Interviewer: What surface of the target does this binder cover?

Designer: It covers an exposed strand, a neighbouring helix and nearby loops on a LysR family transcriptional regulator from Pseudomonas.

Interviewer: The target sequence is: MIDGQLDVAISYFSRPLPTLNYQALYTEEIGIFCGQAHPLFSVEAPSLEQLKACDWIRHGFLPADQVLPIAPGRTSATAHHMEAVAHGVLAGTHLGYLPAHYALPWLRSGQMRALHPATLRYEVQHSMITHVGHPQSEAVQAFIADLLIEHGL

The starting minibinder, 76 residues long, is: MHIPAGGIPLPEEHIAARIRIALRLAEQGVDADVDARDADNPDAPAEVTDILTPRGRLRIRRPPNTSLFLARLRRR

Computed backbone of the complex, before any changes:
């Protein structure tokens, strides 16, 4: 949501609009995970058919144009927060897509396992969004400059 | 693709960095309104936190764990 009162927005929203400028800031990798109690946890390399046969939990908002490596065969839960997706995965009842950095503590503790992490992944780009043609005040310019530095840009 | 020192930043670290930038501006006389919300639940009640400095103010709507960050910056 961009209204005339906002100077800067940061989001993974990528729908191109001619009134908006998008500058990439950061990408995050999304992978597929299962919990320790899940049947696939002990399966070395689950087949595509095994993955599609599972129950999946999905977060409610994905980028509209996001193509998933595996379209879930059976979505039996939808979560509105990343924490809820993680809980469904940790329960061992659902597979789910999670950011790799978010899942890392559970990977390190052995509570989650990534499934086919070398191939079944996608990236989500987070962008700085500003209004094309709007004058940027000194304060907005300073915010943007510092934001870019923080992202190594 | 270069990864900054300390690895790939977590979303919480990104939020904290954005808030630090806004606070620095508030110390320089900018009123900053920051709305850090979960895009998955945009209608949830907002918690508002005000950080006052001698020259400016940073207002934060909702705590972190957000996929959406909105900023409005106005010099006093």

How do they meet?

Designer: The binder's fourth strand pairs with the target's strand from Asp7 to Ile10, while its first helix lies against the target helix carrying Phe143, Leu147 and His151. All structures and binding changes here are computed predictions, not measurements.

Interviewer: Hypothetically, would D40A with F69L make binding worse or better?

Designer: Far worse, in the prediction. The binder's loop residue Asp40 originally touches the target's Phe61 and His80, and its strand residue Phe69 lies against the target's Ile10 and Phe143. Both side chains shrink, and no reliable binding arrangement emerges. Neither substitution can be blamed separately.

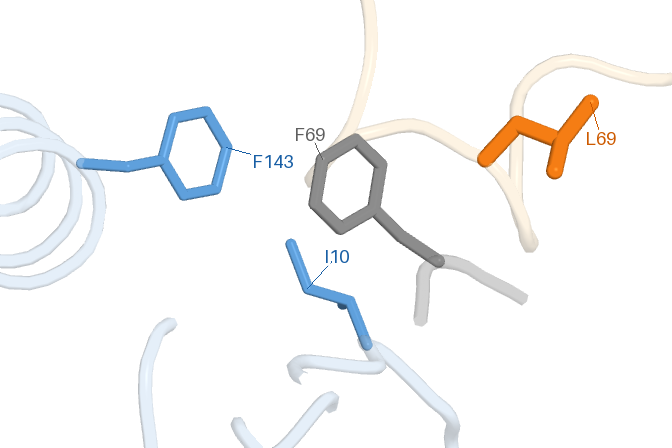
F69L beside the target's Ile10 and Phe143, with the old side chain gray, the new one orange and target residues blue. Here and below, any dashes link polar atoms that lie close in one sampled model; the text follows the consensus of the predictions, so the two can differ.

Interviewer: Should I expect D38S with F69V to boost binding?

Designer: No, expect a steep decline, with no dependable placement of the binder. Its loop residue Asp38 only grazes the target's His81, so trading the Phe69 ring for a short valine is the likelier cause, though that is an inference.

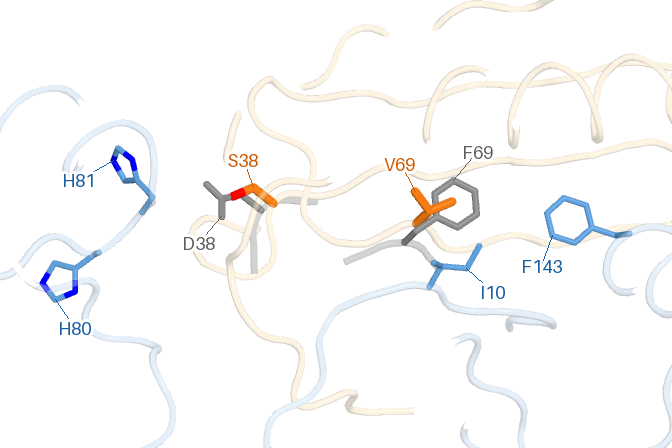
F69V and D38S with the target's Ile10, His80, His81 and Phe143.

Interviewer: Briefly, what is the expected effect of L10Y with A39K?

Designer: They are expected to diminish binding greatly. In the binder's loops, Leu10 rests on the target's His101, and Ala39 brushes the target's Tyr12 and Phe61. Either larger side chain might fit poorly, but the modelled complex is too uncertain to say.

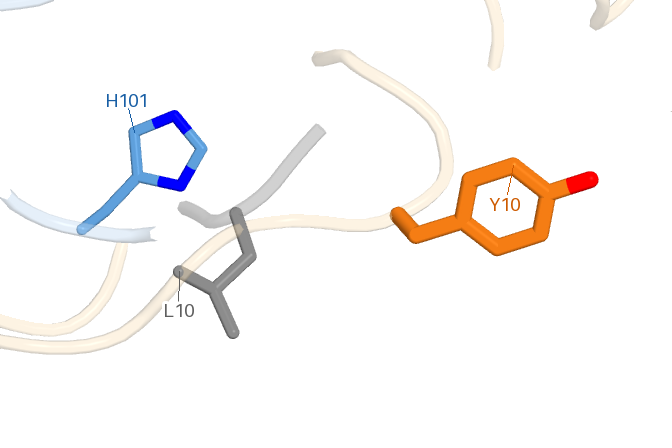
L10Y laid onto the earlier design's pose, beside the target's His101.

Interviewer: Does N41E strengthen the binder's hold?

Designer: No, predicted binding gets much weaker, and the binder has no clear position. Its loop residue Asn41 makes no lasting contact with the target, so the contacts don't explain the cost of a longer, negatively charged side chain.

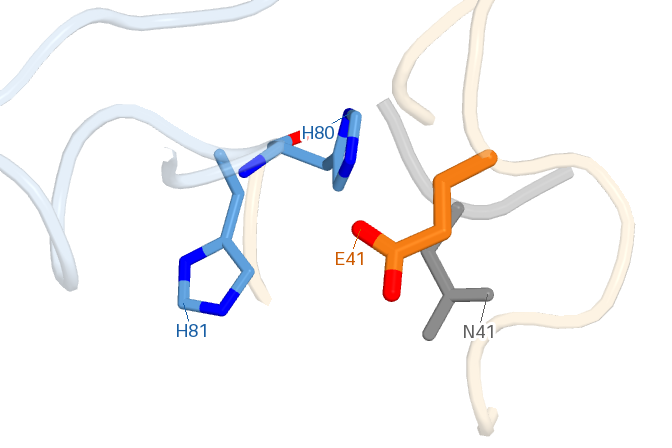
N41E near the target's His80 and His81.

Interviewer: Is it correct to say that A71S outperforms the starting design?

Designer: No, it is predicted to underperform badly, with no convincing complex. The backbone of the binder's Ala71 hydrogen bonds to the target's Asp7 and Val8. Serine could make those bonds too, so its hydroxyl may be unwelcome in these nonpolar surroundings.

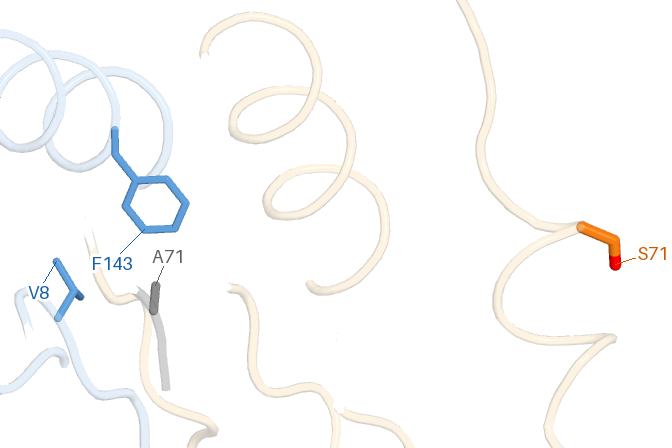
A71S laid onto the earlier design's pose, with the target's Val8 and Phe143.

Interviewer: Is F69M an upgrade or a downgrade?

Designer: A large predicted downgrade. Replacing the binder's Phe69 is enough by itself to leave the docking uncertain. Methionine is hydrophobic but flexible, which suggests that the target's Ile10 and Phe143 favor a rigid, nonpolar ring.

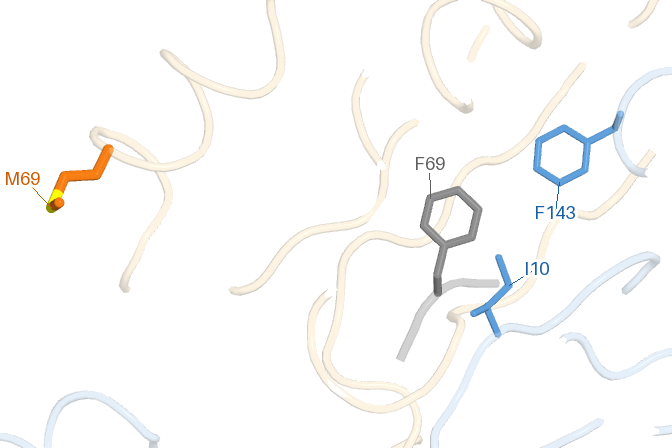
F69M laid onto the earlier design's pose, with the target's Ile10 and Phe143.

Interviewer: Would D38I, N41D, L68V and R72S together make binding worse or better?

Designer: Far worse, as modelled. On the binder's fourth strand, Arg72 originally leans on the target's Gln5, and Leu68 skims the target's Ile10 and Ser11. The two loop positions have little or no contact. With four substitutions and no trustworthy complex, the cause stays open.

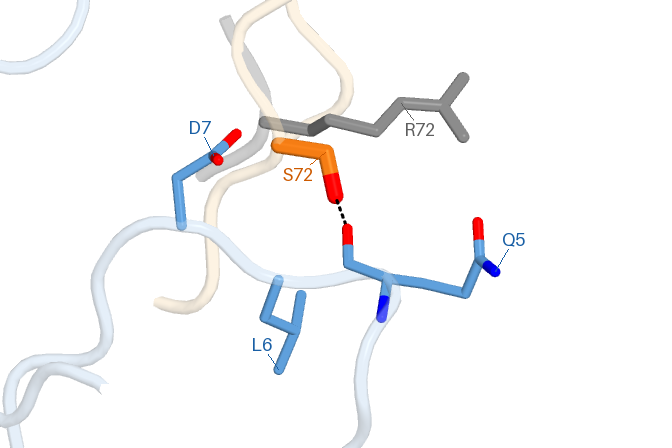
R72S with the target's Gln5, Leu6 and Asp7.

Interviewer: Should I expect a boost from P11F with D35F?

Designer: Yes, a boost is likely, and both carry forward into the best design so far. Binder loop position 11 moves from the target's His101 to its Met82. On the binder's first strand, Asp35 has no stable partner, whereas Phe35 reaches the target's Leu6. The binder's Leu10 and Asn65 also pick up the target's Tyr26 and His81, respectively. Both new rings find hydrophobic partners, so either could be responsible.

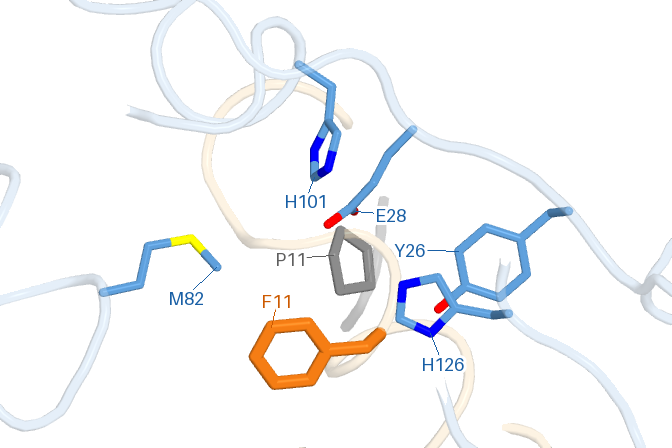
P11F among the target's Tyr26, Glu28, Met82, His101 and His126.

Interviewer: What is the expected effect of adding G7I, P9V, S67N and F69Y?

Designer: Binding is expected to fall sharply. In the binder's opening loop, Pro9 sits against the target's Tyr102, which Gly7 just brushes. On its fourth strand, Ser67 meets the target's Tyr12 and Phe69 the target's Ile10. Both regions change at once, and no reliable arrangement remains to show which matters.

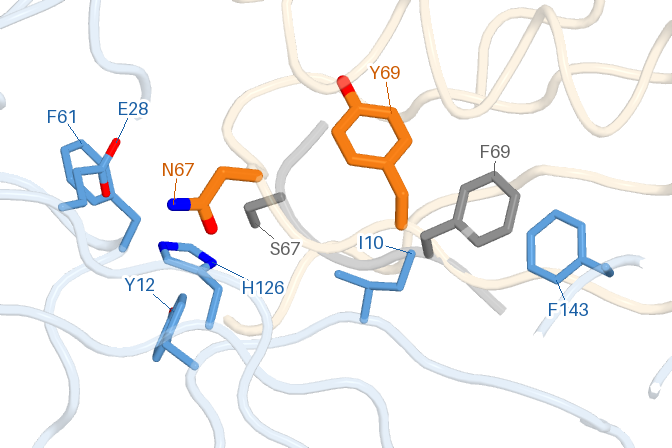
F69Y and S67N with target residues including Ile10, Tyr12 and Phe143.

Interviewer: Do L10V, R24I, F69V and A71H strengthen the hold?

Designer: No, predicted binding gets much weaker, without a settled complex. Isoleucine cannot keep the salt bridge from the binder's helical Arg24 to the target's Asp146. The valines shorten two contacting side chains, and histidine puts a polar ring on the pairing strand. Any of these could contribute.

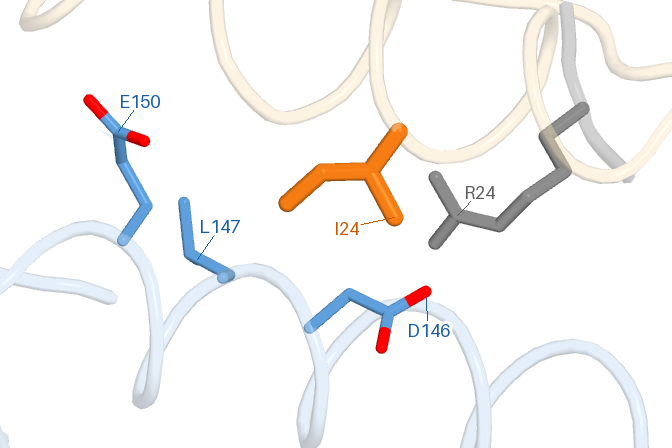
R24I laid onto the earlier design's pose, with the target's Asp146, Leu147 and Glu150.

Interviewer: Is it correct that A71I outperforms the best design so far?

Designer: No, predicted performance is on par, so alanine stays. The binder's Ile71 keeps the backbone bonds and adds packing against the target's Val8, Ile10 and Phe143. Other contacts appear too, but the binder's Pro9 leaves the target's Tyr102 and its Leu10 leaves the target's Tyr26. Gains and losses may cancel.

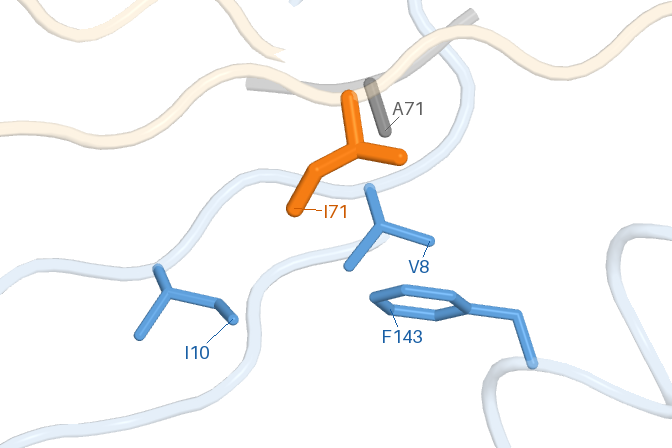
A71I with the target's Val8, Ile10 and Phe143.

Interviewer: Is F35I an upgrade or a downgrade?

Designer: A large downgrade, by prediction. The binder's Ile35 loses the contact with the target's Leu6, probably because it lacks the ring's reach. A salt bridge from the binder's Arg74 to the target's Asp7 also goes, and gains along the binder's helix apparently don't compensate.

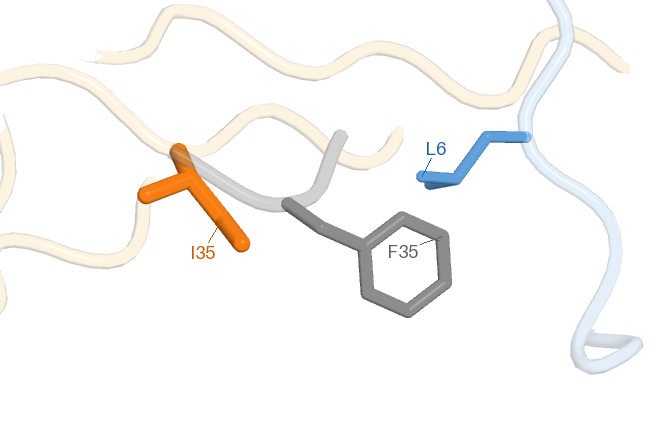
F35I beside the target's Leu6.

Interviewer: Hypothetically, would R18W make binding worse or better?

Designer: Better, in the prediction, and it is kept. On the binder's first helix, Arg18 touches only the target's Ile10. Trp18 contacts the target's Ile10, Tyr26, Leu147 and His151, and hydrogen bonds to that histidine. A broad ring with one hydrogen bond donor seems to suit this largely nonpolar pocket.

The binder also shifts. Its Pro4 reaches the target's Leu17, and its Gly6 and Ile8 engage the target's Tyr12 in place of Ser67, while its Leu10 leaves the target's Tyr26 and His101.

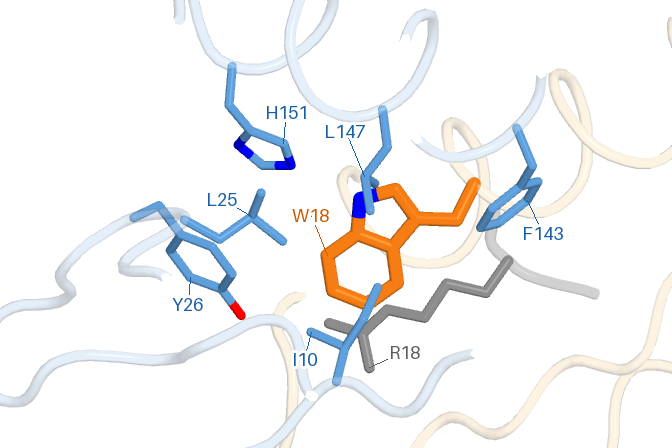
R18W among the target's Ile10, Leu25, Tyr26, Phe143, Leu147 and His151.

Interviewer: Should I expect F35Y with L73Q to boost binding?

Designer: No, expect a large decline. The binder's Tyr35 still meets the target's Leu6. On its fourth strand, however, Gln73 loses leucine's packing against the target's Val140 and Phe143 and the backbone bond to the target's Asp7, and the binder shifts. A polar amide at that hydrophobic patch is the likelier cause, though it isn't isolated.

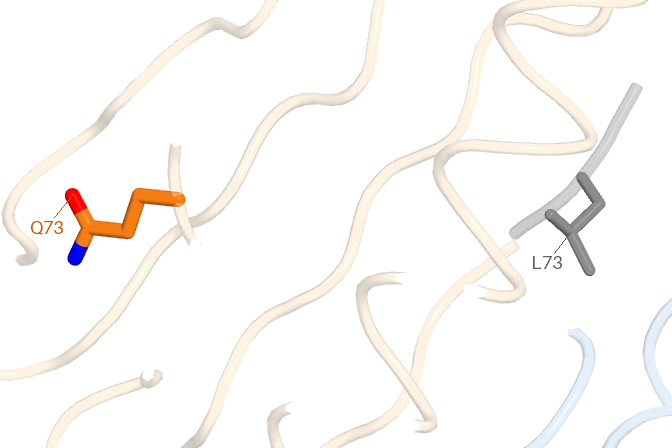
L73Q with the old binder laid onto the new pose and no target residue close enough to draw.

Interviewer: What is the expected effect of L73P alone?

Designer: It is expected to diminish binding severely, leaving no credible complex. Proline lacks a backbone amide hydrogen and tends to distort strands, so it plausibly disrupts both the pairing with the target's Asp7 and the packing that leucine supplies.

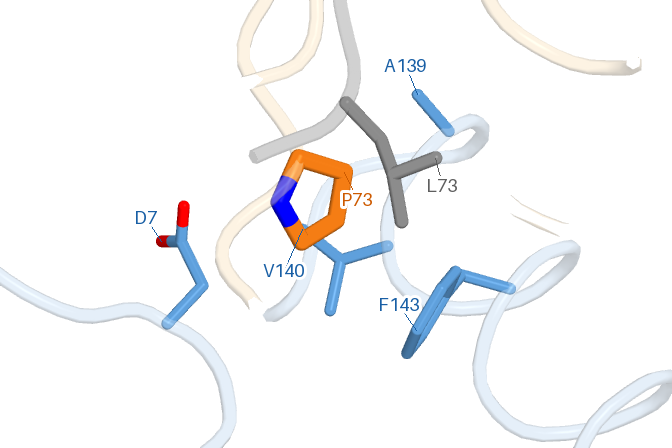
L73P with the target's Asp7, Ala139, Val140 and Phe143.

Interviewer: Does F69Y by itself strengthen the hold?

Designer: No, modelled binding gets much weaker. The binder's Tyr69 keeps its backbone bond to the target's Ile10 but stops packing against it, and the binder's Pro4 and Gly6 lose their contacts with the target's Leu17 and Tyr12. The site seems to have little tolerance for an added hydroxyl.

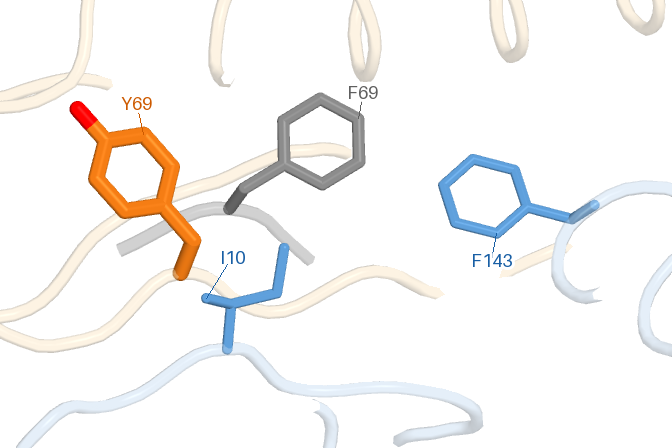
F69Y with the target's Ile10 and Phe143.

Interviewer: With the binder's Trp18 present, is it correct that A71I outperforms the best design so far?

Designer: Yes, it is predicted to, and it carries forward. The binder's Ile71 retains alanine's backbone bonds and its contact with the target's Phe143, and adds packing against the target's Val8. The binder's Leu73 also reaches the target's Ala139. This time no contacts are lost, so the shifted binder may accommodate isoleucine more easily.

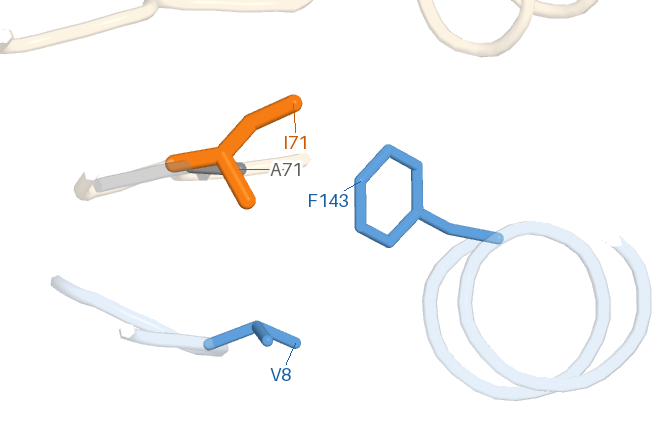
A71I with the target's Val8 and Phe143.

Interviewer: Is T66V an upgrade or a downgrade?

Designer: Neither; it is a predicted sideways move and isn't kept. Swapping a hydroxyl for a methyl in this binder loop probably matters little because neither residue has a lasting target contact.

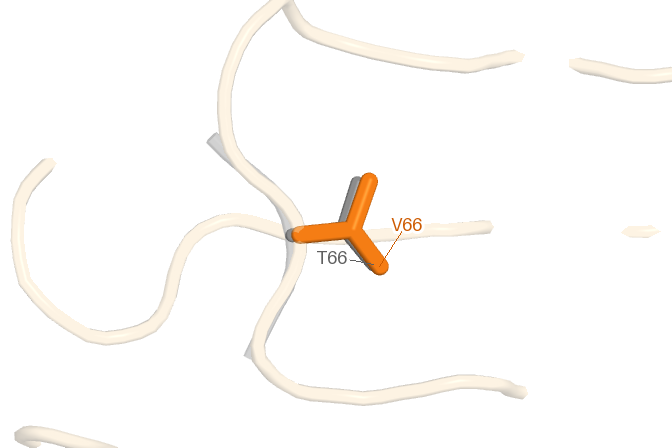
T66V, with no target residue close enough to draw.

Interviewer: Would F11P, D40P, L52E and T66V together make binding worse or better?

Designer: Better, as modelled, and all four are kept. The binder's Phe11 by now touches the target's His101, and the restored Pro11 touches both that and the target's Tyr26. The binder's Pro40 gives up aspartate's hydrogen bond to the target's His59 and contact with its His80, but stays against its Phe61 and His81. The binder's Leu25 also gains the target's Ala142.

Neither Glu52, on the binder's second strand, nor its Val66 holds a target contact. The prolines may stiffen their loops, but no single substitution can take the credit.

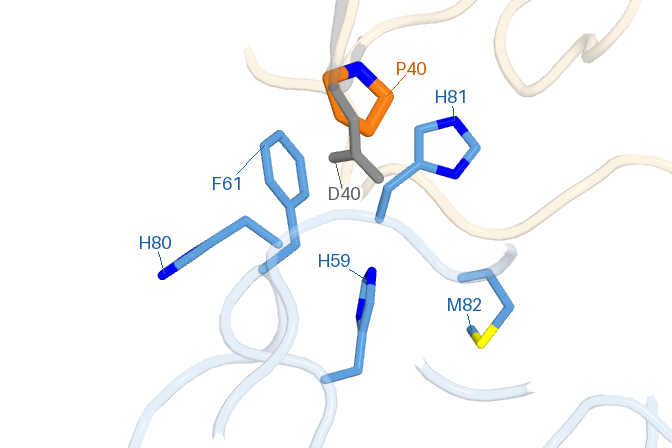
D40P with the target's His59, Phe61, His80, His81 and Met82.

Interviewer: Which design is best overall?

Designer: That one, which is predicted to bind far better than the start. It carries R18W, D35F, D40P, L52E, T66V and A71I, and its sequence is: MHIPAGGIPLPEEHIAAWIRIALRLAEQGVDADVFARDAPNPDAPAEVTDIETPRGRLRIRRPPNVSLFLIRLRRR

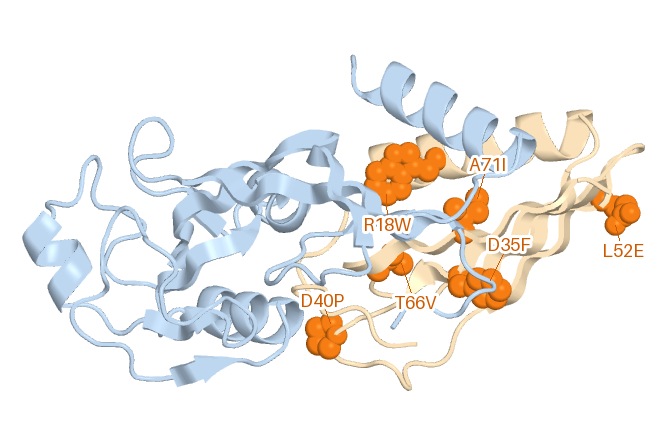
The whole final complex, with the target pale blue, the binder pale orange and side chains that differ from the start as orange spheres.

Interviewer: What does this target want from a binder?

Designer: The predictions favor a strand that pairs with the target's Asp7 to Ile10 and presents hydrophobic side chains: phenylalanine at binder position 69, leucine at 73 and, once Trp18 is present, isoleucine at 71. Around that strand, they favor tryptophan at 18, between the target's Ile10, Tyr26, Leu147 and His151, and phenylalanine at 35, reaching the target's Leu6. Prolines at binder positions 11 and 40 fit, though their separate value is unknown.

They argue against methionine or tyrosine at 69, serine at 71, proline at 73, isoleucine at 35 and, for unclear reasons, glutamate at 41. Smaller side chains at 69 and glutamine at 73 are suspect too, though they appear only alongside other substitutions. Overall, the predictions favor intact strand pairing, surrounded by nonpolar side chains with the shape and reach to meet their partners.